The surface this binder covers is a stretch of β-sheet and its adjoining loops on a polyketide cyclase, where nonpolar side chains lie among charged ones. The binder is a 75-residue minibinder that rests its fourth helix across the strands. All structures and binding outcomes here are computed, not measured.

Target sequence: MTNDSAVALAVALRDAHFGLKALARDWAQSAPPGSVRSREALGPTWQYGDLPDRAAYLDGQALELAGGLTLTVRLAVDFAAGGTDLLAAVTVEDEEGNLAELLSTGPEEFPAGAAELADGIGRCLARLNELDLPAALR

Starting binder, the first lead: MRRRSRFDTPDEIEAALREAVENAPPGAKAPARELLEAYLRGEATRERRRRIREELRENGASEVTTYRVMQPLFQ

Predicted starting complex, target first:
């Protein structure tokens, strides 16, 4: 399929959304019975932030785990006139508010435009799918 | 085993927090400065970090911006 850069980016974001859902489902299914209490989507959503020529995008999944832990996977993009920033991250937060970073791909800057960002999103999803969550949590 | 932090020493943490203040968009500068000052005073407690994250969101900071500000104190 041949797409222009804007379509490629839109498809990458859509594919990432479904990929994040699948990833969270697979993590929940591979976990010990009763260890994942709930699952919640964090997007897709647009955040209109603190600069007039900037738009922000967030997608993600949060898993409430036994022991008061919250596992969160995020894909976030800041769109700005001078370039974009891309972040994929997996964190765990405990009841005391301490955050552990299990995986991070950034933030990474993409000055070249939509096609490169679309490829970057795909790479972020690939990195997320490579995470061995049981090993990372030990 | 995952590495626990990108910022291993107090000097690295302070430098990252200062950089986050310098580079923060206008709505994120005050919360970022609050975090730096709390860290320097030994007062960057769990509750204060949670409140600062919330303040960032209330000010309209993006998730990328929030992550950059808070990341030096992860783990």
């Amino acid at each position: 399929m041949t797409n222009d850069s804007a379509v490629a980016l839109a498809v990458a974001l859509r594919d990432a959304h479904f990929g994040l859902k699948a990833l969270a489902r697979d993590w929940a299914q591979s976990a010990p019975p009763g260890s994942v209490r709930s699952r919640e989507a964090l997007g897709p959503t647009w955040q209109y932030g603190d600069l007039p020529d900037r738009a922000a995008y967030l997608d993600g999944q949060a898993l409430e785990l036994a022991g008061g832990l919250t596992l969160t996977v995020r894909l976030a993009v800041d769109f700005a006139a001078g370039g974009t920033d891309l972040l994929a991250a997996v964190t765990v937060e405990d009841e005391e508010g301490n955050l552990a970073e299990l995986l991070s791909t950034g933030p990474e800057e993409f000055p070249a435009g939509a096609a490169e960002l679309a490829d970057g999103i795909g790479r972020c999803l690939a990195r997320l799918n490579e995470l061995d969550l049981p090993a990372a949590l030990r | 085993m995952r590495r626990r932090s990108r910022f291993d020493t107090p000097d690295e943490i302070e430098a990252a927090l200062r950089e986050a203040v310098e580079n923060a968009p206008p709505g994120a500068k005050a919360p970022a400065r609050e975090l730096l000052e709390a860290y320097l005073r030994g007062e960057a407690t769990r509750e204060r970090r949670r409140r600062i994250r919330e303040e960032l969101r209330e000010n309209g900071a993006s998730e990328v911006t929030t992550y950059r500000v808070m990341q030096p104190l992860f783990q």

Q: Does V64I compromise recognition of the target?

A: No, predicted recognition is about the same, and the current lead stays. On helix 4, binder V64 sits against target A76, V77, D78 and P107. The larger isoleucine also reaches D85, L86 and L87. Binder E63 and T65 gain hydrogen bonds while Q71 loses its bond to target E101, so gains and losses may cancel.

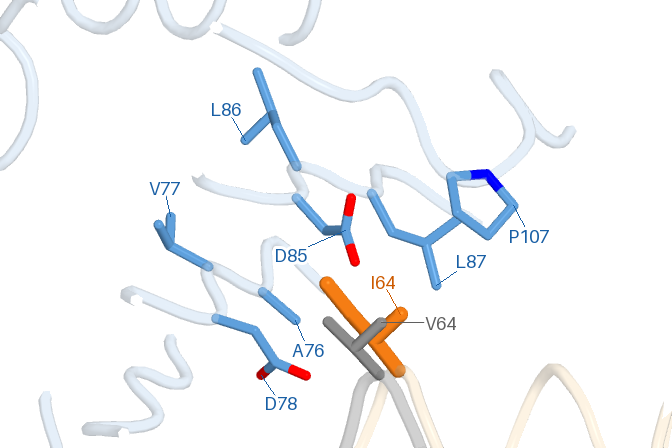
V64I among target A76, V77, D78, L87 and P107, with the old side chain gray, the new one orange and target residues blue. Throughout, dashed lines are the polar contacts of just the one model drawn; some don't hold up in repeat predictions, and the text doesn't count them.

Q: Does E63D/V64W impair binding to the target?

A: Yes, predicted binding is severely impaired, and the variant cannot be placed reliably. In the current lead, binder E63 on helix 4 forms a salt bridge with target R74. Aspartate may be too short for it, or tryptophan too bulky for the valine's site; the pair cannot tell us which.

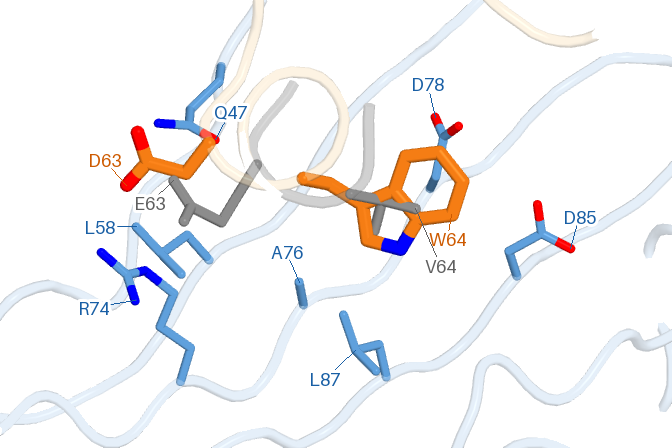
E63D/V64W with target Q47, L58, R74, A76 and D78.

Q: Will the target be bound less tightly after R53H?

A: No, about equally tightly in the prediction, so the current lead stands. Binder R53 on helix 3 pairs with target E93 and leans on L99. The shorter, mostly neutral histidine gives up the salt bridge and only grazes L99, suggesting that the bridge is dispensable here.

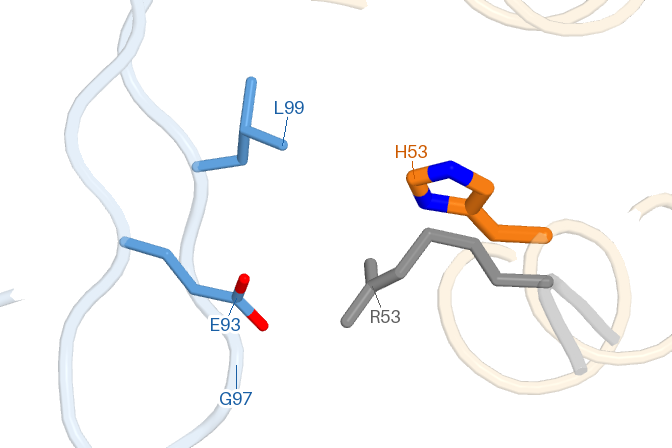
R53H beside target E93, G97 and L99.

Q: Does binding rise after A61F/F74W?

A: No, it is predicted to fall. Binder loop position 61 makes only glancing contact with either side chain. Near the binder's end, F74 touches target L99 and E101, whereas tryptophan keeps only L99. The binder also shifts, perhaps to accommodate the extra bulk, though neither substitution can be singled out.

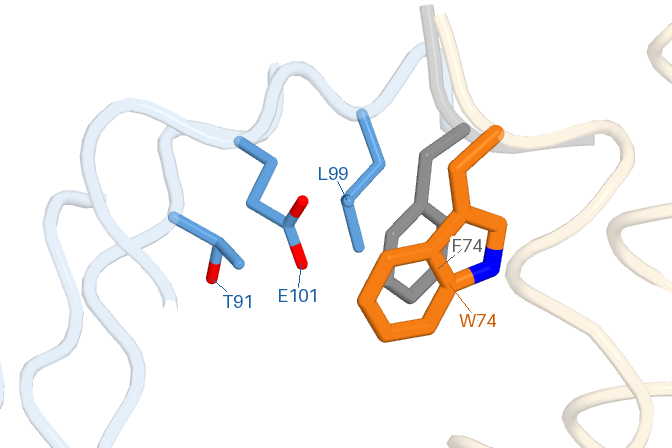
F74W near target T91, L99 and E101.

Q: Would the P26A/G27N variant lose grip on the target?

A: No, its modelled grip stays about the same, and it is not kept. Neither binder loop residue has a lasting contact beforehand. Alanine adds none, while asparagine settles against target D50 without evident benefit.

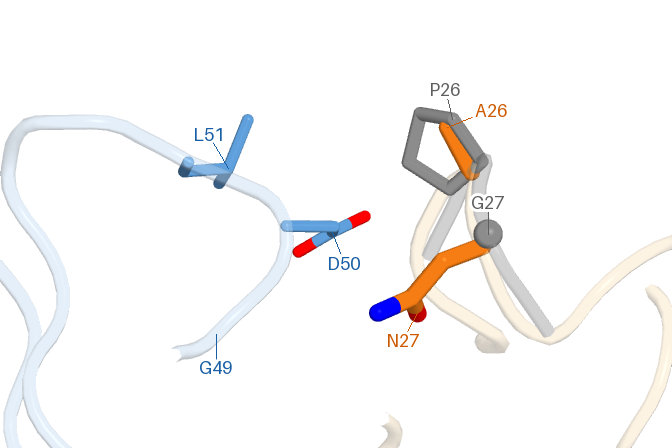
P26A/G27N beside target G49, D50 and L51.

Q: Does G60E compromise recognition?

A: Yes, predicted recognition suffers badly, leaving no dependable model of the complex. Binder G60 lies in a loop that skims target Y48, G49 and D50. Glutamate may crowd this approach, repel D50 or strain a turn that needs glycine.

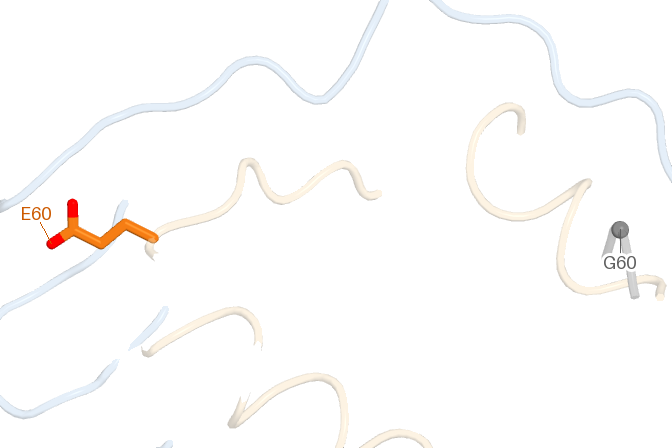
G60E laid onto the current lead's pose, with no target residue near enough to draw.

Q: Does E12V impair binding?

A: No, it improves predicted binding, and this variant becomes the current lead. Binder position 12, on helix 1, has no persistent contact with the target before or after. Binder R3 now meets target L102, but the contacts do not clearly explain the gain.

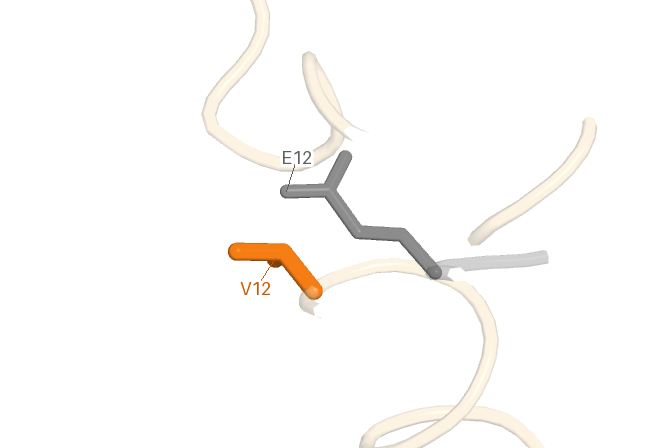
E12V, with no target residue close enough to show.

Q: Will the target be bound less tightly after M1L/F74V?

A: Yes, the prediction is for looser binding. At the binder's previously unengaged first position, leucine reaches target V92. Valine keeps the phenylalanine's partners, target L99 and E101, and adds A100. Losses elsewhere, including the salt bridge from binder R46 to target E96, may outweigh these additions.

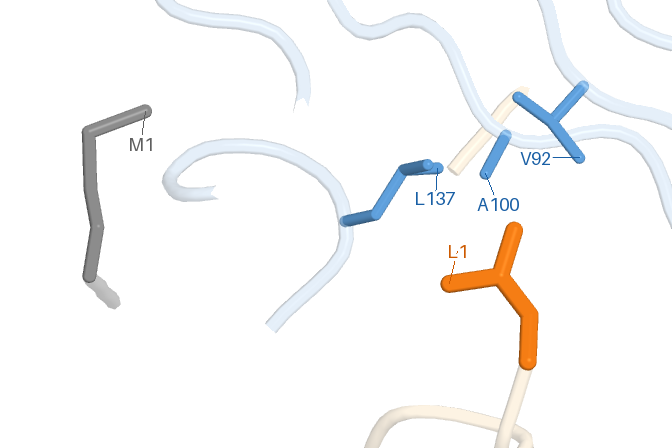
M1L near target V92, A100 and L137, with the old binder laid onto the new pose.

Q: Does binding rise after A61N/E63Q?

A: No, computed binding falls. Binder N61 brushes target L51, where alanine had no regular partner. Binder Q63 still touches target L58, but loses Q47 and A76 and trades the R74 salt bridge for a hydrogen bond. The missing charge is a plausible cause, although the two substitutions are not separated.

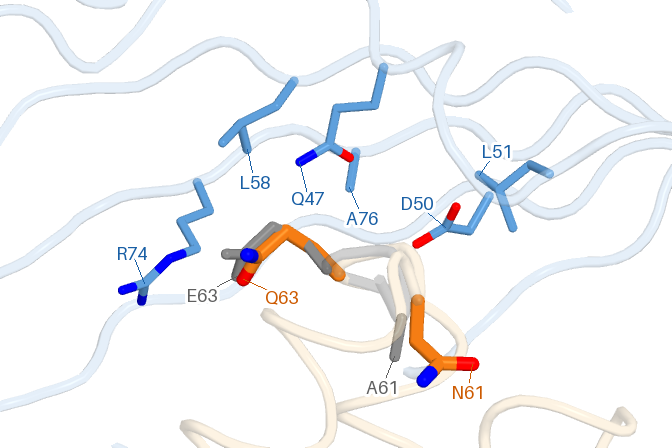
A61N/E63Q with target Q47, L51, L58 and R74.

Q: With F74V alone, would the binder lose grip?

A: Yes, its grip is expected to loosen. The phenylalanine ring lies against target L99 and E101, while valine here scarcely reaches E101. In this lead, the ring probably helps hold the binder's tail against the sheet.

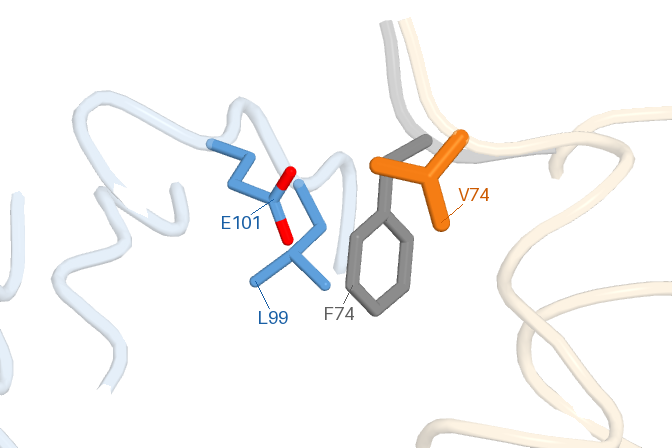
F74V beside target L99 and E101.

Q: Does L40Q/R46P/A61F/Y67R compromise recognition?

A: Yes, predicted recognition drops sharply, and no trustworthy placement emerges. In the current lead, binder Y67 on helix 4 covers target L87, A89 and S104 and hydrogen-bonds to E101, while binder R46 pairs with target E96. Binder L40 and A61 have no stable target partners. Arginine may suit the tyrosine's partly nonpolar site poorly, or glutamine may unsettle helix 2, but the cause is not isolated.

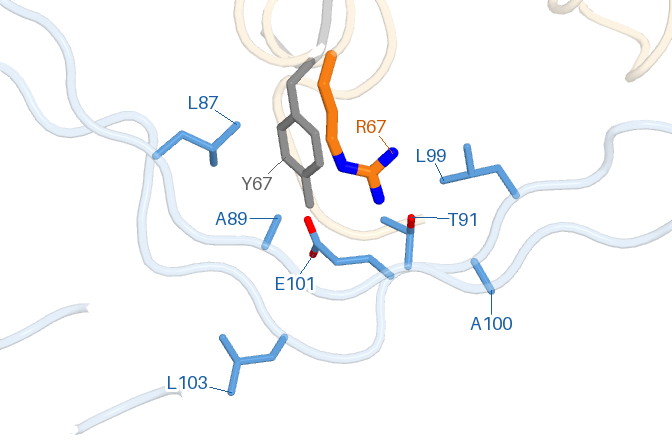
Y67R laid onto the current lead's pose, near target L87, A89 and E101.

Q: Does T65R impair binding?

A: Yes, computed binding is greatly impaired, and the binder's position becomes uncertain. Binder T65 on helix 4 lightly touches target R54 and D78. A long, positive side chain could crowd this spot and repel R54.

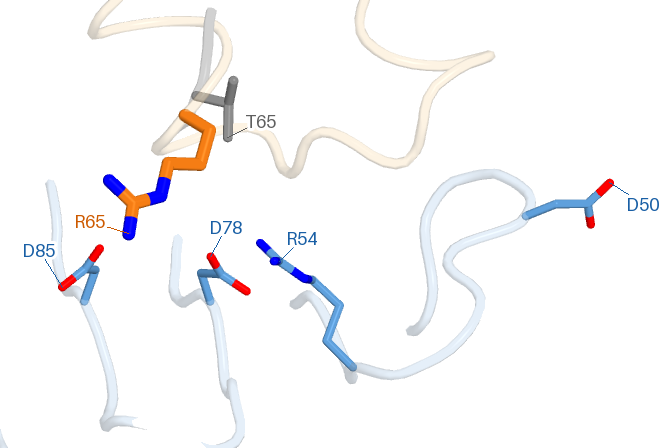
T65R with target D50, R54, D78 and D85.

Q: Will the target be bound less tightly after R50T/R53K/E63L/F74T?

A: Yes, far less tightly by prediction, with no credible bound arrangement. Beforehand, binder R50 just reaches target G97, binder R53 and E63 pair with target E93 and R74 respectively, and binder F74 rests on target L99 and E101. Leucine cannot form a salt bridge and threonine lacks a ring, though any of the four substitutions may contribute.

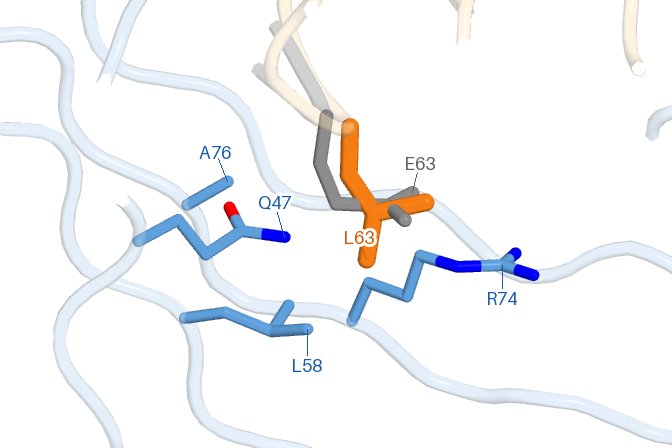
E63L laid onto the current lead's pose, near target Q47, L58, R74 and A76.

Q: Does binding rise after R46P/V64I?

A: Yes, predicted binding rises, and both substitutions join E12V in the current lead. On helix 3, proline gives up the salt bridge to target E96 and nestles against G97 and N98. Nearby, binder R50 gains a salt bridge to target E93 and a hydrogen bond to the D94 backbone. Isoleucine again extends to target D85, L86 and L87. V64I alone changes little in the starting binder, so the benefit may come from proline or from the combination.

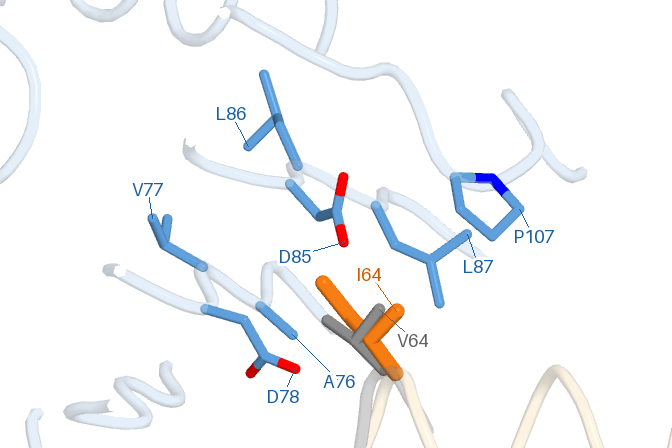
V64I among target A76, D85, L86, L87 and P107.

Q: Would the E47S/E63R variant lose grip on the target?

A: Yes, its modelled grip loosens drastically, and its contacts cannot be assigned. In the current lead, binder E47 on helix 3 bonds to target E96 backbone to backbone, which serine could in principle preserve. E63R puts a positive charge opposite target R74, making repulsion the likelier, though unproven, explanation.

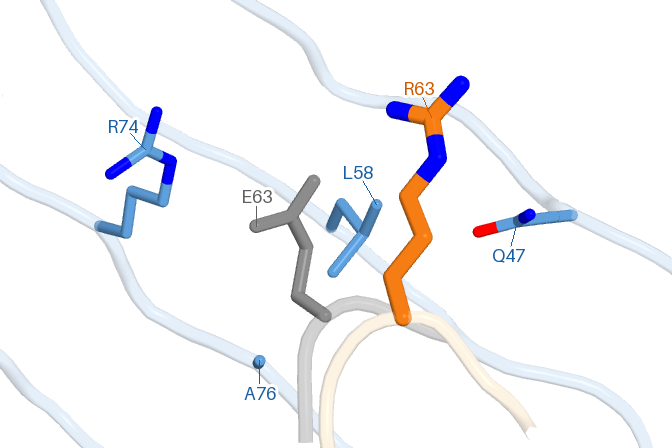
E63R with target Q47, L58, R74 and A76.

Q: Does M1L alone compromise recognition?

A: No, predicted recognition is essentially unaffected, and the current lead remains. Unlike methionine, leucine rests against target V92, but this nonpolar contact at the binder's tip seems to add little.

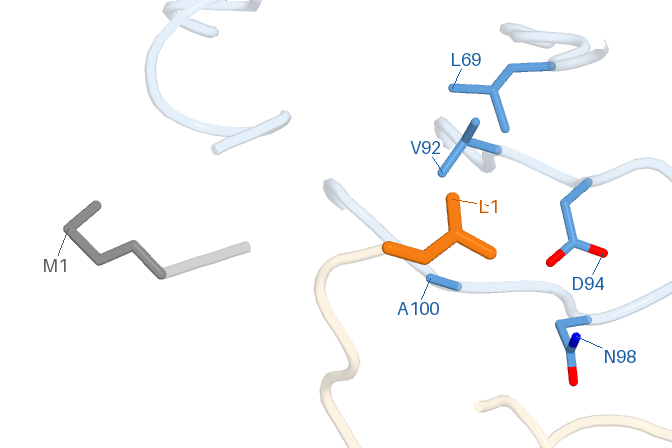
M1L near target L69, V92 and A100, with the old binder laid onto the new pose.

Q: Does M1L/S5G/G27S/F74V impair binding?

A: No, it improves predicted binding, and all four substitutions are carried forward. Binder S27 keeps glycine's backbone hydrogen bond to target D50, adds a side-chain bond to it and touches G49. Binder G60 also gains a backbone bond to target G49. Binder positions 1 and 5 stay unengaged, V74 only grazes target L99 and E101, and binder Y67 lets go of E101. A better hold on the target's D50 loop may offset these losses, but serine is not tested alone.

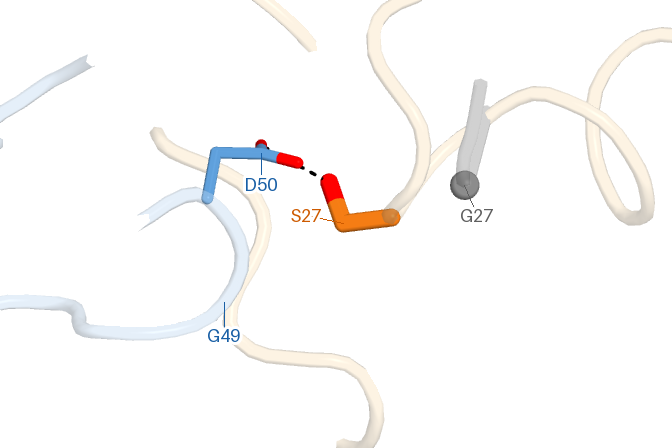
G27S beside target G49 and D50.

The best design overall is this last variant, M1L/S5G/E12V/G27S/R46P/V64I/F74V relative to the start. It is predicted to bind far better than the starting binder, with a confidently modelled interface.

Final sequence: LRRRGRFDTPDVIEAALREAVENAPPSAKAPARELLEAYLRGEATPERRRRIREELRENGASEITTYRVMQPLVQ

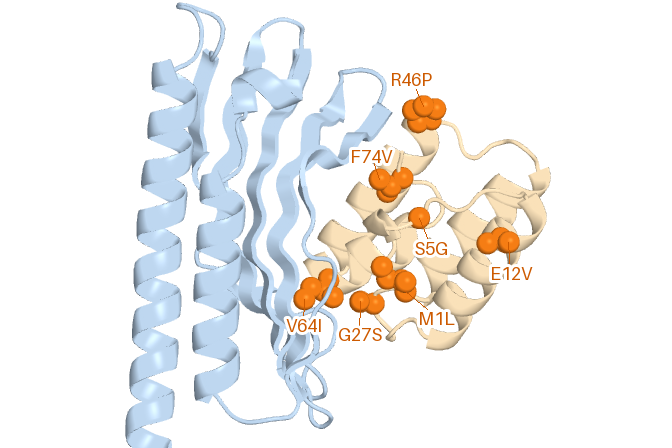
The final complex, with the target pale blue, the binder pale orange and side chains that differ from the start as orange spheres.

The predictions favor a binder anchored by helix 4. That means glutamate at 63 opposite target R74, a branched nonpolar residue at 64 against target A76, V77 and P107, and tyrosine at 67 over target L87. Around them, binder S62, T65 and R68 make polar links to target D78, R54 and D85 respectively.

On the flanks, the best design meets target G49 and D50 with small residues, serine at 27 and glycine at 60. It meets the target's E93 to L99 stretch with proline at 46 and arginines at 50 and 53, although histidine is tolerated at 53 in the starting binder. Valine at binder position 12 helps without direct contact, and phenylalanine outperforms valine at 74 when nothing else changes.

The predictions argue against glutamate at binder position 60 and arginine at 65. Less certainly, because the evidence comes from combined substitutions, they also disfavor replacing binder E63, or placing tryptophan at 64 or arginine at 67.